The target is the AIG1-type G domain of immune-associated nucleotide-binding protein 5 from Arabidopsis thaliana.

Target sequence: EPVRNIVLVGPTGNGKSSTGNSLIGKEVFILETVECKTCKAKTLDGQIINVIDTPGLFDLSVSTDYMNKEIINCLTLTDGGLHAVVLVLSVGTDILKEEEAALNKLQLLFGSKIVDYLVVLFTGGDVLEKENKTLDDYLSRGCPEFLKTVLRLCGGRRVLFNNKTTDEVKKIEQVKQLLAHVEAIENLNGGKALFTEENDLNEK

Starting minibinder sequence: MDDYEEYRMLMRRRKRNPEAALEFMREFMRENMPDEAEDLYEFLKGKIRRLSDASFSRKFRLFLIIRVMYRRGVMSVDFFVELVRDVFNR

The predicted pose of the binder on its target:
């Protein structure tokens, strides 16, 4: 069974670990992540995902050397390469310098190819639900230019998560939306994971 | 050729040929870190001799990713050497 490696990246405090738990369906990433951690789960249609939760590598205070070391440590957890990179941002606060820095560091590390594997995931769906706003409503009210550029380059791939929901239908549907983007990424790249070890046996 | 295309070419050509891979590593290190190249080469040669094909392939993948990061200017020579030694000591 092929394994899809989904790497969660983003600044500390944006709900990255909570997003990982929502994808797994249970509380696996409980404490502040200080090193890369991974957990596998089987989706409803029988596919296997491997969710990699990263530390806050893109915080402004993290040295480049430490970031590089932790990236290499994470990549040992991703046999077969990276199938999707999920940039986790929060709708509950204003966009900060840390979020822009995270995007800039991501492009520095992986180059322009990263946008072909990127989904932007917004946490804080509970906040928007209370205000009766959609993700599109939120983005229309003053999206920073760097975020507009990222969304344009990644083909608009975005999803809103409410990590606090107890509604099982909502939990299933939001995960399904993210996995649909992962499938779209796979189709866009001919089945090739970023930095894959494997030959291109399933190329279409 | 972009970094990812070059990565894939090197993996395809070298991951099952440790001798050719080691010569590529040596040439890269000689061009980019001449003071460190021969010591790091001898270290790699000793480690690679004892690796299974699968272990070599996984470590070579990491070497090539570290090489991409180095070429993008995000790490020093000293740190490149440290990371490569760490990968092959695991």
């Amino acid at each position: 069974e092929p394994v899809r490696n989904i790497v969660l990246v983003g600044p500390t405090g944006n709900g990255k670990s909570s997003t990982g738990n929502s994808l797994i369906g249970k509380e696996v990433f409980i404490l502040e992540t200080v090193e890369c951690k991974t957990c596998k789960a089987k989706t409803l249609d029988g596919q296997i995902i491997n969710v990699i939760d990263t530390p806050g590598l893109f915080d402004l205070s993290v040295s480049t050397d430490y970031m590089n070391k932790e990236i290499i440590n994470c990549l040992t957890l991703t046999d077969g390469g990276l199938h999707a990179v999920v940039l986790v941002l929060s709708v509950g606060t204003d966009i900060l310098k840390e979020e822009e820095a995270a995007l800039n560091k991501l492009q520095l590390l992986f180059g322009s190819k990263i946008v072909d594997y990127l989904v932007v995931l917004f946490t804080g769906g509970d906040v928007l639900e209370k205000e009766n706003k959609t993700l599109d409503d939120y983005l229309s009210r003053g999206c920073p230019e760097f975020l507009k550029t990222v969304l344009r380059l990644c083909g608009g791939r975005r999803v809103l998560f409410n990590n606090k929901t107890t509604d099982e239908v909502k939990k299933i549907e939001q995960v399904k939306q993210l996995l649909a983007h992962v499938e779209a990424i796979e189709n866009l790249n001919g089945g090739k994971a970023l930095f894959t070890e494997e030959n291109d046996l399933n190329e279409k | 050729m972009d970094d990812y295309e070059e990565y894939r070419m090197l993996m395809r050509r070298r991951k099952r040929n440790p001798e050719a891979a080691l010569e590529f590593m040596r040439e890269f290190m000689r061009e980019n870190m001449p003071d460190e190249a021969e010591d790091l080469y001898e270290f790699l040669k000793g480690k690679i001799r004892r690796l299974s094909d699968a272990s070599f392939s996984r470590k070579f993948r990491l070497f090539l990713i570290i090489r991409v990061m180095y070429r993008r200017g995000v790490m020093s020579v000293d740190f490149f050497v440290e990371l490569v030694r760490d990968v092959f000591n695991r």

All structures and binding outcomes here are computed predictions, with no measurements behind them.

Step 1 makes two edits, I65V and F79Q. In binder helix 4, Ile65 rests against target Leu75 and Phe195, while Phe79 in helix 5 lies against target Asp65. The pair comes out ahead in the prediction and becomes the working design. Both new residues keep the same partners, and binder Glu82 gains a salt bridge to target Lys69. Glutamine plausibly suits an acidic neighbour better than phenylalanine does, but neither edit is tested alone.

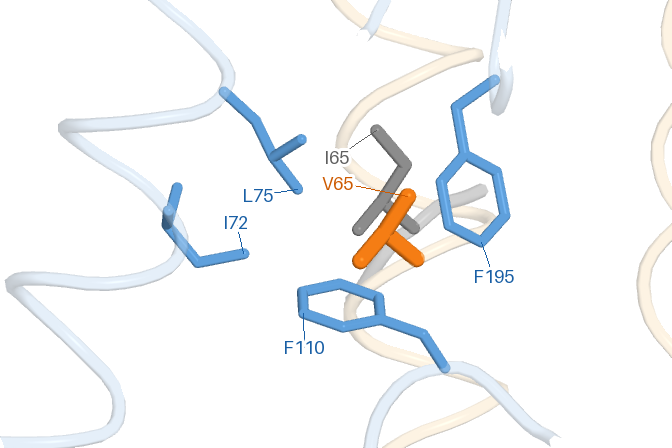
The I65V edit, with the old side chain gray, the new one orange, and target Ile72, Leu75, Phe110 and Phe195 blue. These views use one predicted model apiece and draw its polar contacts as dashes; the text counts only contacts that most of the models share.

Step 2 combines Y7I and K15D. Tyr7, in binder helix 1, touches target Phe195 and hydrogen-bonds to its backbone and that of Thr196; binder loop residue Lys15 contacts target Glu198. The modelled interface deteriorates, and both edits are dropped. Ile7 still touches Phe195 but has no hydroxyl for those bonds, and Asp15 sits near the like charge of target Glu197. Either change could be responsible.

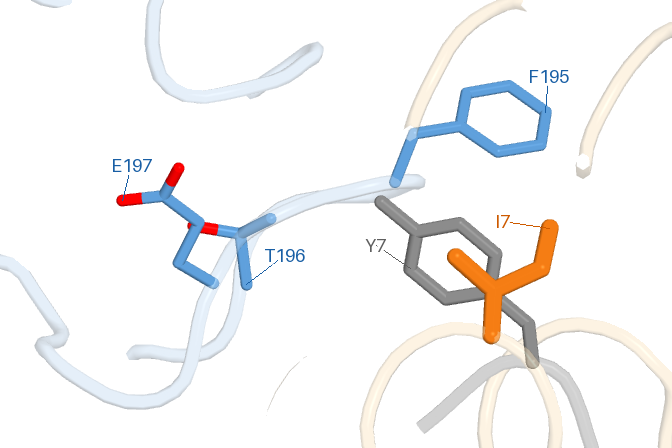
The Y7I edit beside target Phe195, Thr196 and Glu197.

Step 3 tries K15R alone, replacing the lysine that lies against target Glu198. The prediction is essentially unchanged, so lysine stays. Arg15 hydrogen-bonds to target Asn199 and forms a salt bridge with Glu203. Such polar contacts may add little because they compete with water.

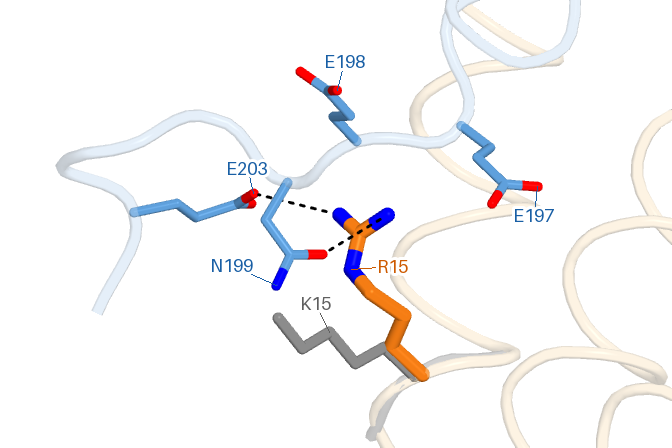
The K15R edit with target Glu197, Glu198, Asn199 and Glu203.

Step 4 pairs R58Y with M75H. Arg58 in binder helix 4 only grazes target Asp79 and Glu197, and the binder's loop residue Met75 leans on target Asn68. This variant ranks far lower and is set aside. The binder can no longer be placed reliably, so there are no trustworthy contacts to explain the loss.

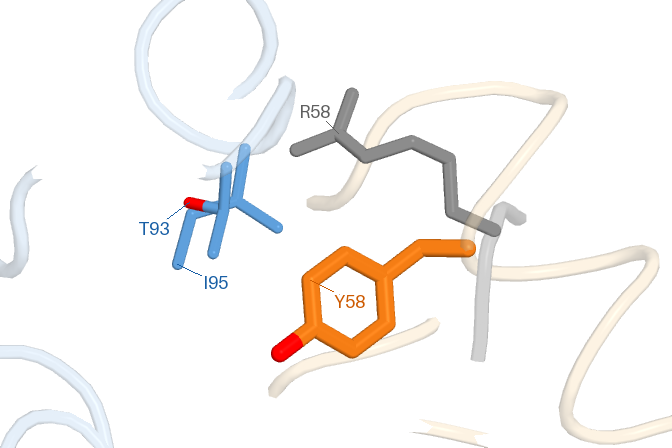
The R58Y edit near target Thr93 and Ile95, with the old binder laid onto the new pose.

Step 5 introduces Y4E and M11L in binder helix 1. Tyr4 nestles among target Lys113, Leu194 and Phe195 and bonds to the backbone of Ala193, while Met11 touches target Glu198. The predicted effect is negative, and neither edit is kept. Glu4 contacts Phe195 and bonds to its backbone but loses the other partners; Leu11 meets target Glu197. Losing the broad aromatic surface is a likely cost, though M11L may contribute.

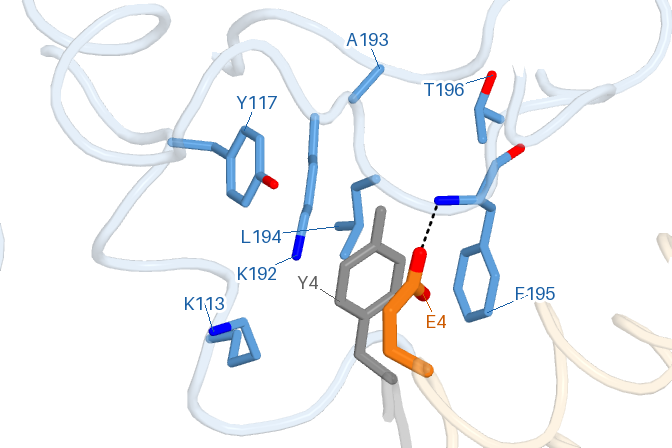
The Y4E edit among target residues including Lys113, Ala193, Leu194 and Phe195.

Step 6 tests Y7F with S57R. Binder Tyr7 bonds to the target backbone at Phe195 and Thr196, and Ser57 in helix 4 bonds to target Glu198. Together the edits are expected to reduce affinity sharply, and they are discarded. No dependable pose emerges. Phenylalanine lacks the bonding hydroxyl and arginine is much bulkier than serine, but either explanation is conjecture.

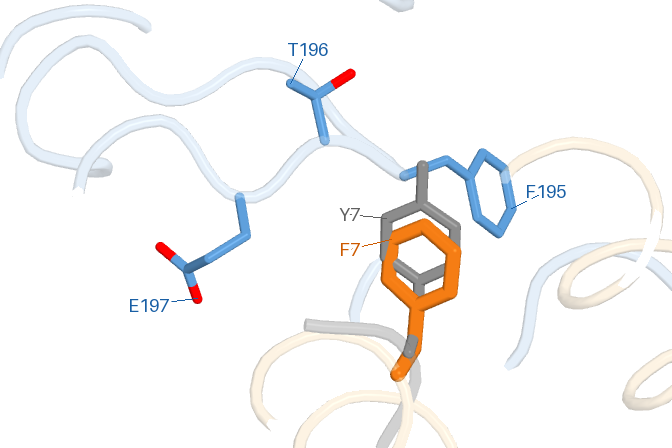
The Y7F edit with target Phe195, Thr196 and Glu197.

Step 7 makes R12N and S57H. Arg12 in binder helix 1 forms a salt bridge with target Glu203 but lies near the like charge of Lys192; binder Ser57 bonds to target Glu198. The variant ranks about level with the working design, which stays. Asn12 now hydrogen-bonds to target Asn199, and His57 rests against target Glu197. The exchanged contacts seem roughly to balance.

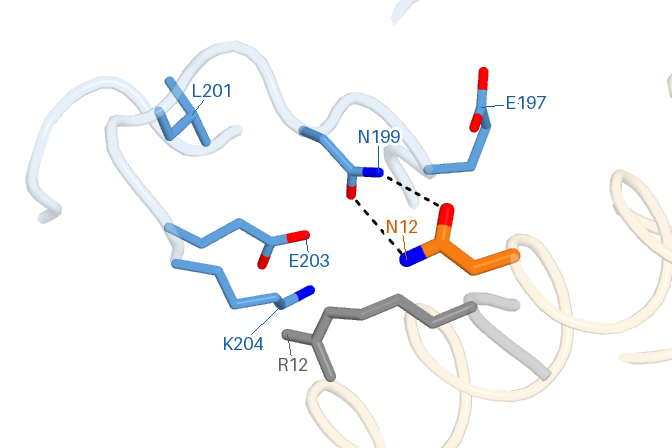
The R12N edit near target residues including Glu197, Asn199 and Glu203.

Step 8 brings in R8Y and V65Y. Arg8 in binder helix 1 touches target Leu201 and sits near the positive Lys192, while binder Val65 meets target Leu75 and Phe195. The predicted effect is neutral, and the edits are not carried forward. Tyr8 lies against target Lys192 and Glu198 and bonds to Glu203. Tyr65 keeps the valine's partners and also reaches target Ile71, Ile72, Leu109 and Phe110. However, binder Met69 loses target Asn68 and Leu109, so the ring may gain ground at a neighbour's expense.

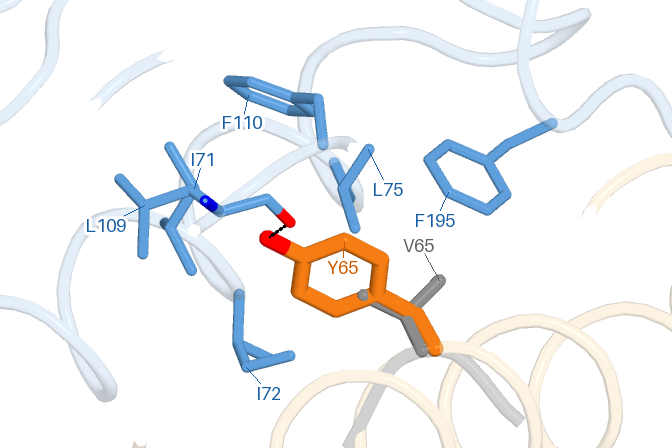
The V65Y edit amid target Ile71, Ile72, Leu75, Leu109, Phe110 and Phe195.

Step 9 couples Y4E with N17K. Binder Tyr4 contacts target Lys113 and Ala193 through Phe195, whereas Asn17, in a binder loop, has no lasting target contact. The variant comes out far behind in the prediction and is dropped. Neither new residue holds a steady contact, the pose shifts, and binder Tyr7 loses its bonds to the target backbone. Both variants containing Y4E fall behind, which suggests that Tyr4 helps seat helix 1, although the edit is never isolated.

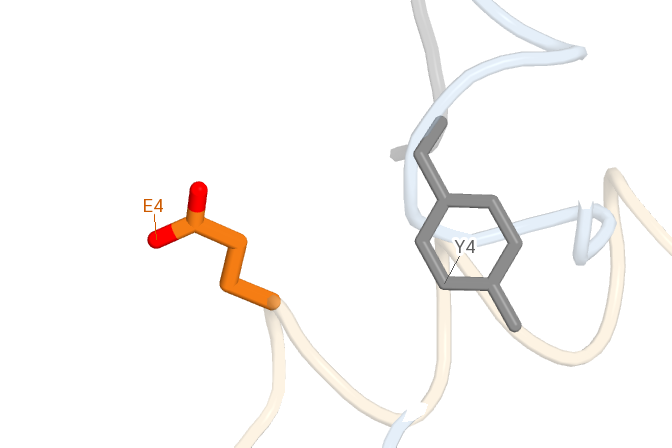
The Y4E edit, with the old binder laid onto the new pose and no target residue close enough to draw.

Step 10 is the single edit R61W in binder helix 4. Arg61 hydrogen-bonds to the target backbone at Leu75, Thr78 and Phe195, and to the Thr78 side chain. The ranking hardly moves, so arginine remains. Trp61 keeps the Phe195 bond and presses against target Leu75, Gly81 and Glu197. Its packing may compensate for the lost hydrogen bonds.

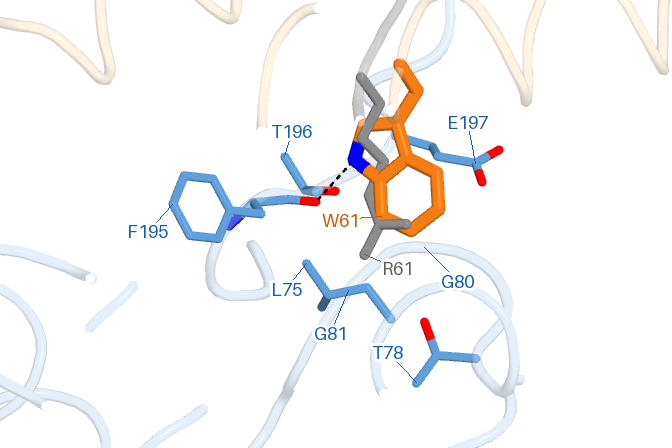
The R61W edit with target residues including Leu75, Thr78, Gly81, Phe195 and Glu197.

Step 11 is the single edit V68M, also in binder helix 4, where Val68 only brushes target Leu109. The modelled interface improves greatly, and this becomes the working design. Met68 reaches target Phe195, while binder Val65 adds contact with target Ile72 and binder Gln79 bonds to the backbone of target Asp65. The longer, flexible side chain probably fills hydrophobic space that valine cannot reach.

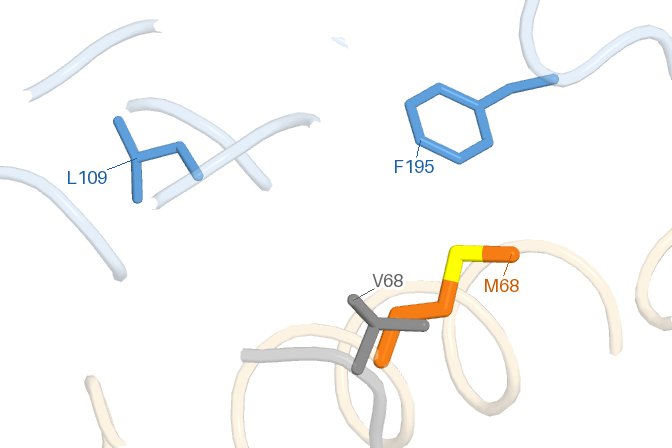
The V68M edit beside target Leu109 and Phe195.

Step 12 combines I66Y and V74S. Ile66 in binder helix 4 sits against target Ile72; binder loop residue Val74 touches target Leu108 and bonds through its backbone to target Asn68. The predicted effect is strongly negative, and the working design is unchanged. The pose is too uncertain to interpret. Crowding by tyrosine and loss of hydrophobic contact with serine are both possible causes.

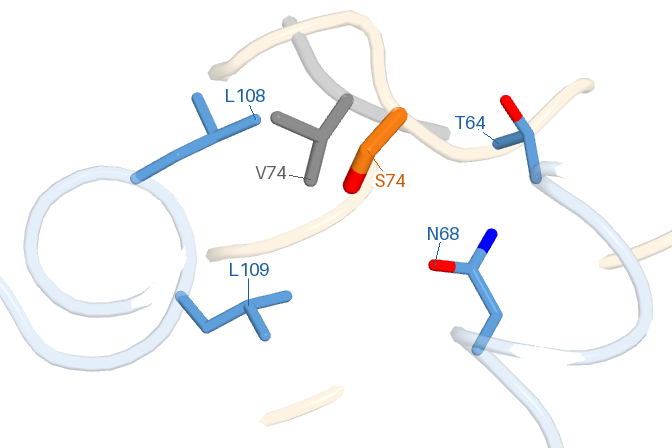
The V74S edit with target Thr64, Asn68, Leu108 and Leu109.

Step 13 applies V65I and M69I in binder helix 4. Val65 contacts target Ile72, Leu75 and Phe195, and Met69 spans target Asn68, Ile72 and Leu109. The pair comes out about even in the prediction and is not kept. Ile65 touches Leu75 and Phe195, and Ile69 only Leu109. The contacts do not explain why this reduced packing has no clear cost.

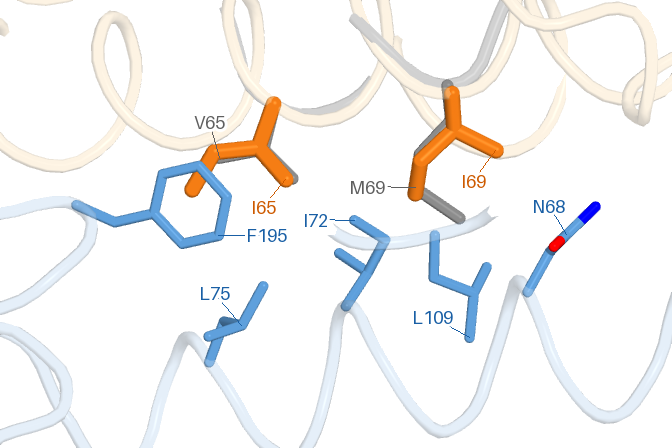
The V65I and M69I edits with target Asn68, Ile72, Leu75, Leu109 and Phe195.

Step 14 joins A54R to V65I in the same helix. Ala54 has no steady target partner, and Val65 touches target Ile72, Leu75 and Phe195. The variant ranks slightly higher and becomes the working design. Arg54 forms a salt bridge with target Glu197, binder Arg58 gains one with target Asp79, and Ile65 keeps Leu75 and Phe195. Better charge pairing is a plausible reason, but the two edits' effects are not separated.

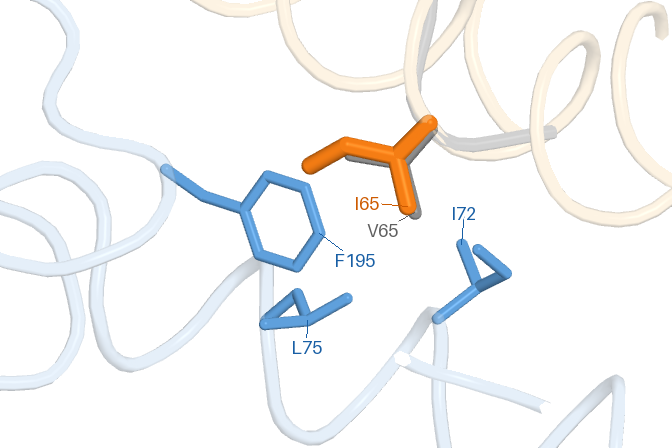
The V65I edit beside target Ile72, Leu75 and Phe195.

This working design is the best overall, ranking far above the start with a confidently predicted interface. It carries A54R, V68M and F79Q, with position 65 back at isoleucine.

Final sequence: MDDYEEYRMLMRRRKRNPEAALEFMREFMRENMPDEAEDLYEFLKGKIRRLSDRSFSRKFRLFLIIRMMYRRGVMSVDQFVELVRDVFNR

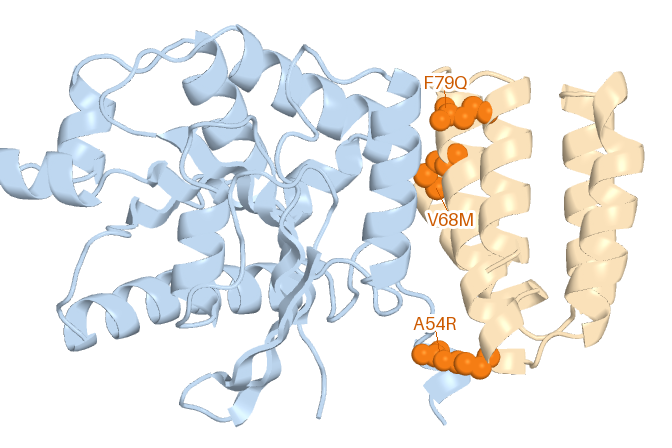
The final complex, with the target pale blue, the binder pale orange, and side chains that differ from the start as orange spheres.

The predictions favor a binder that surrounds target Phe195 with tyrosines at positions 4 and 7, a hydrophobic residue at 65 and methionine at 68, the clearest single gain. Binder Leu62, Ile66, Met69 and Val74 extend the nonpolar contact over target Ile72, Leu75 and Leu108. Position 65 appears to accept valine, isoleucine or tyrosine, and position 61 either arginine or tryptophan.

Around this core, the favored design has Gln79 facing target Asp65 and Asn68, Arg54 and Ser57 facing target Glu197, and Arg58 facing target Asp79. The predictions argue against acidic residues at binder positions 4 and 15, and against the pairs R58Y with M75H, Y7F with S57R, and I66Y with V74S. All these warnings come from paired edits, so the cost of each edit alone remains uncertain.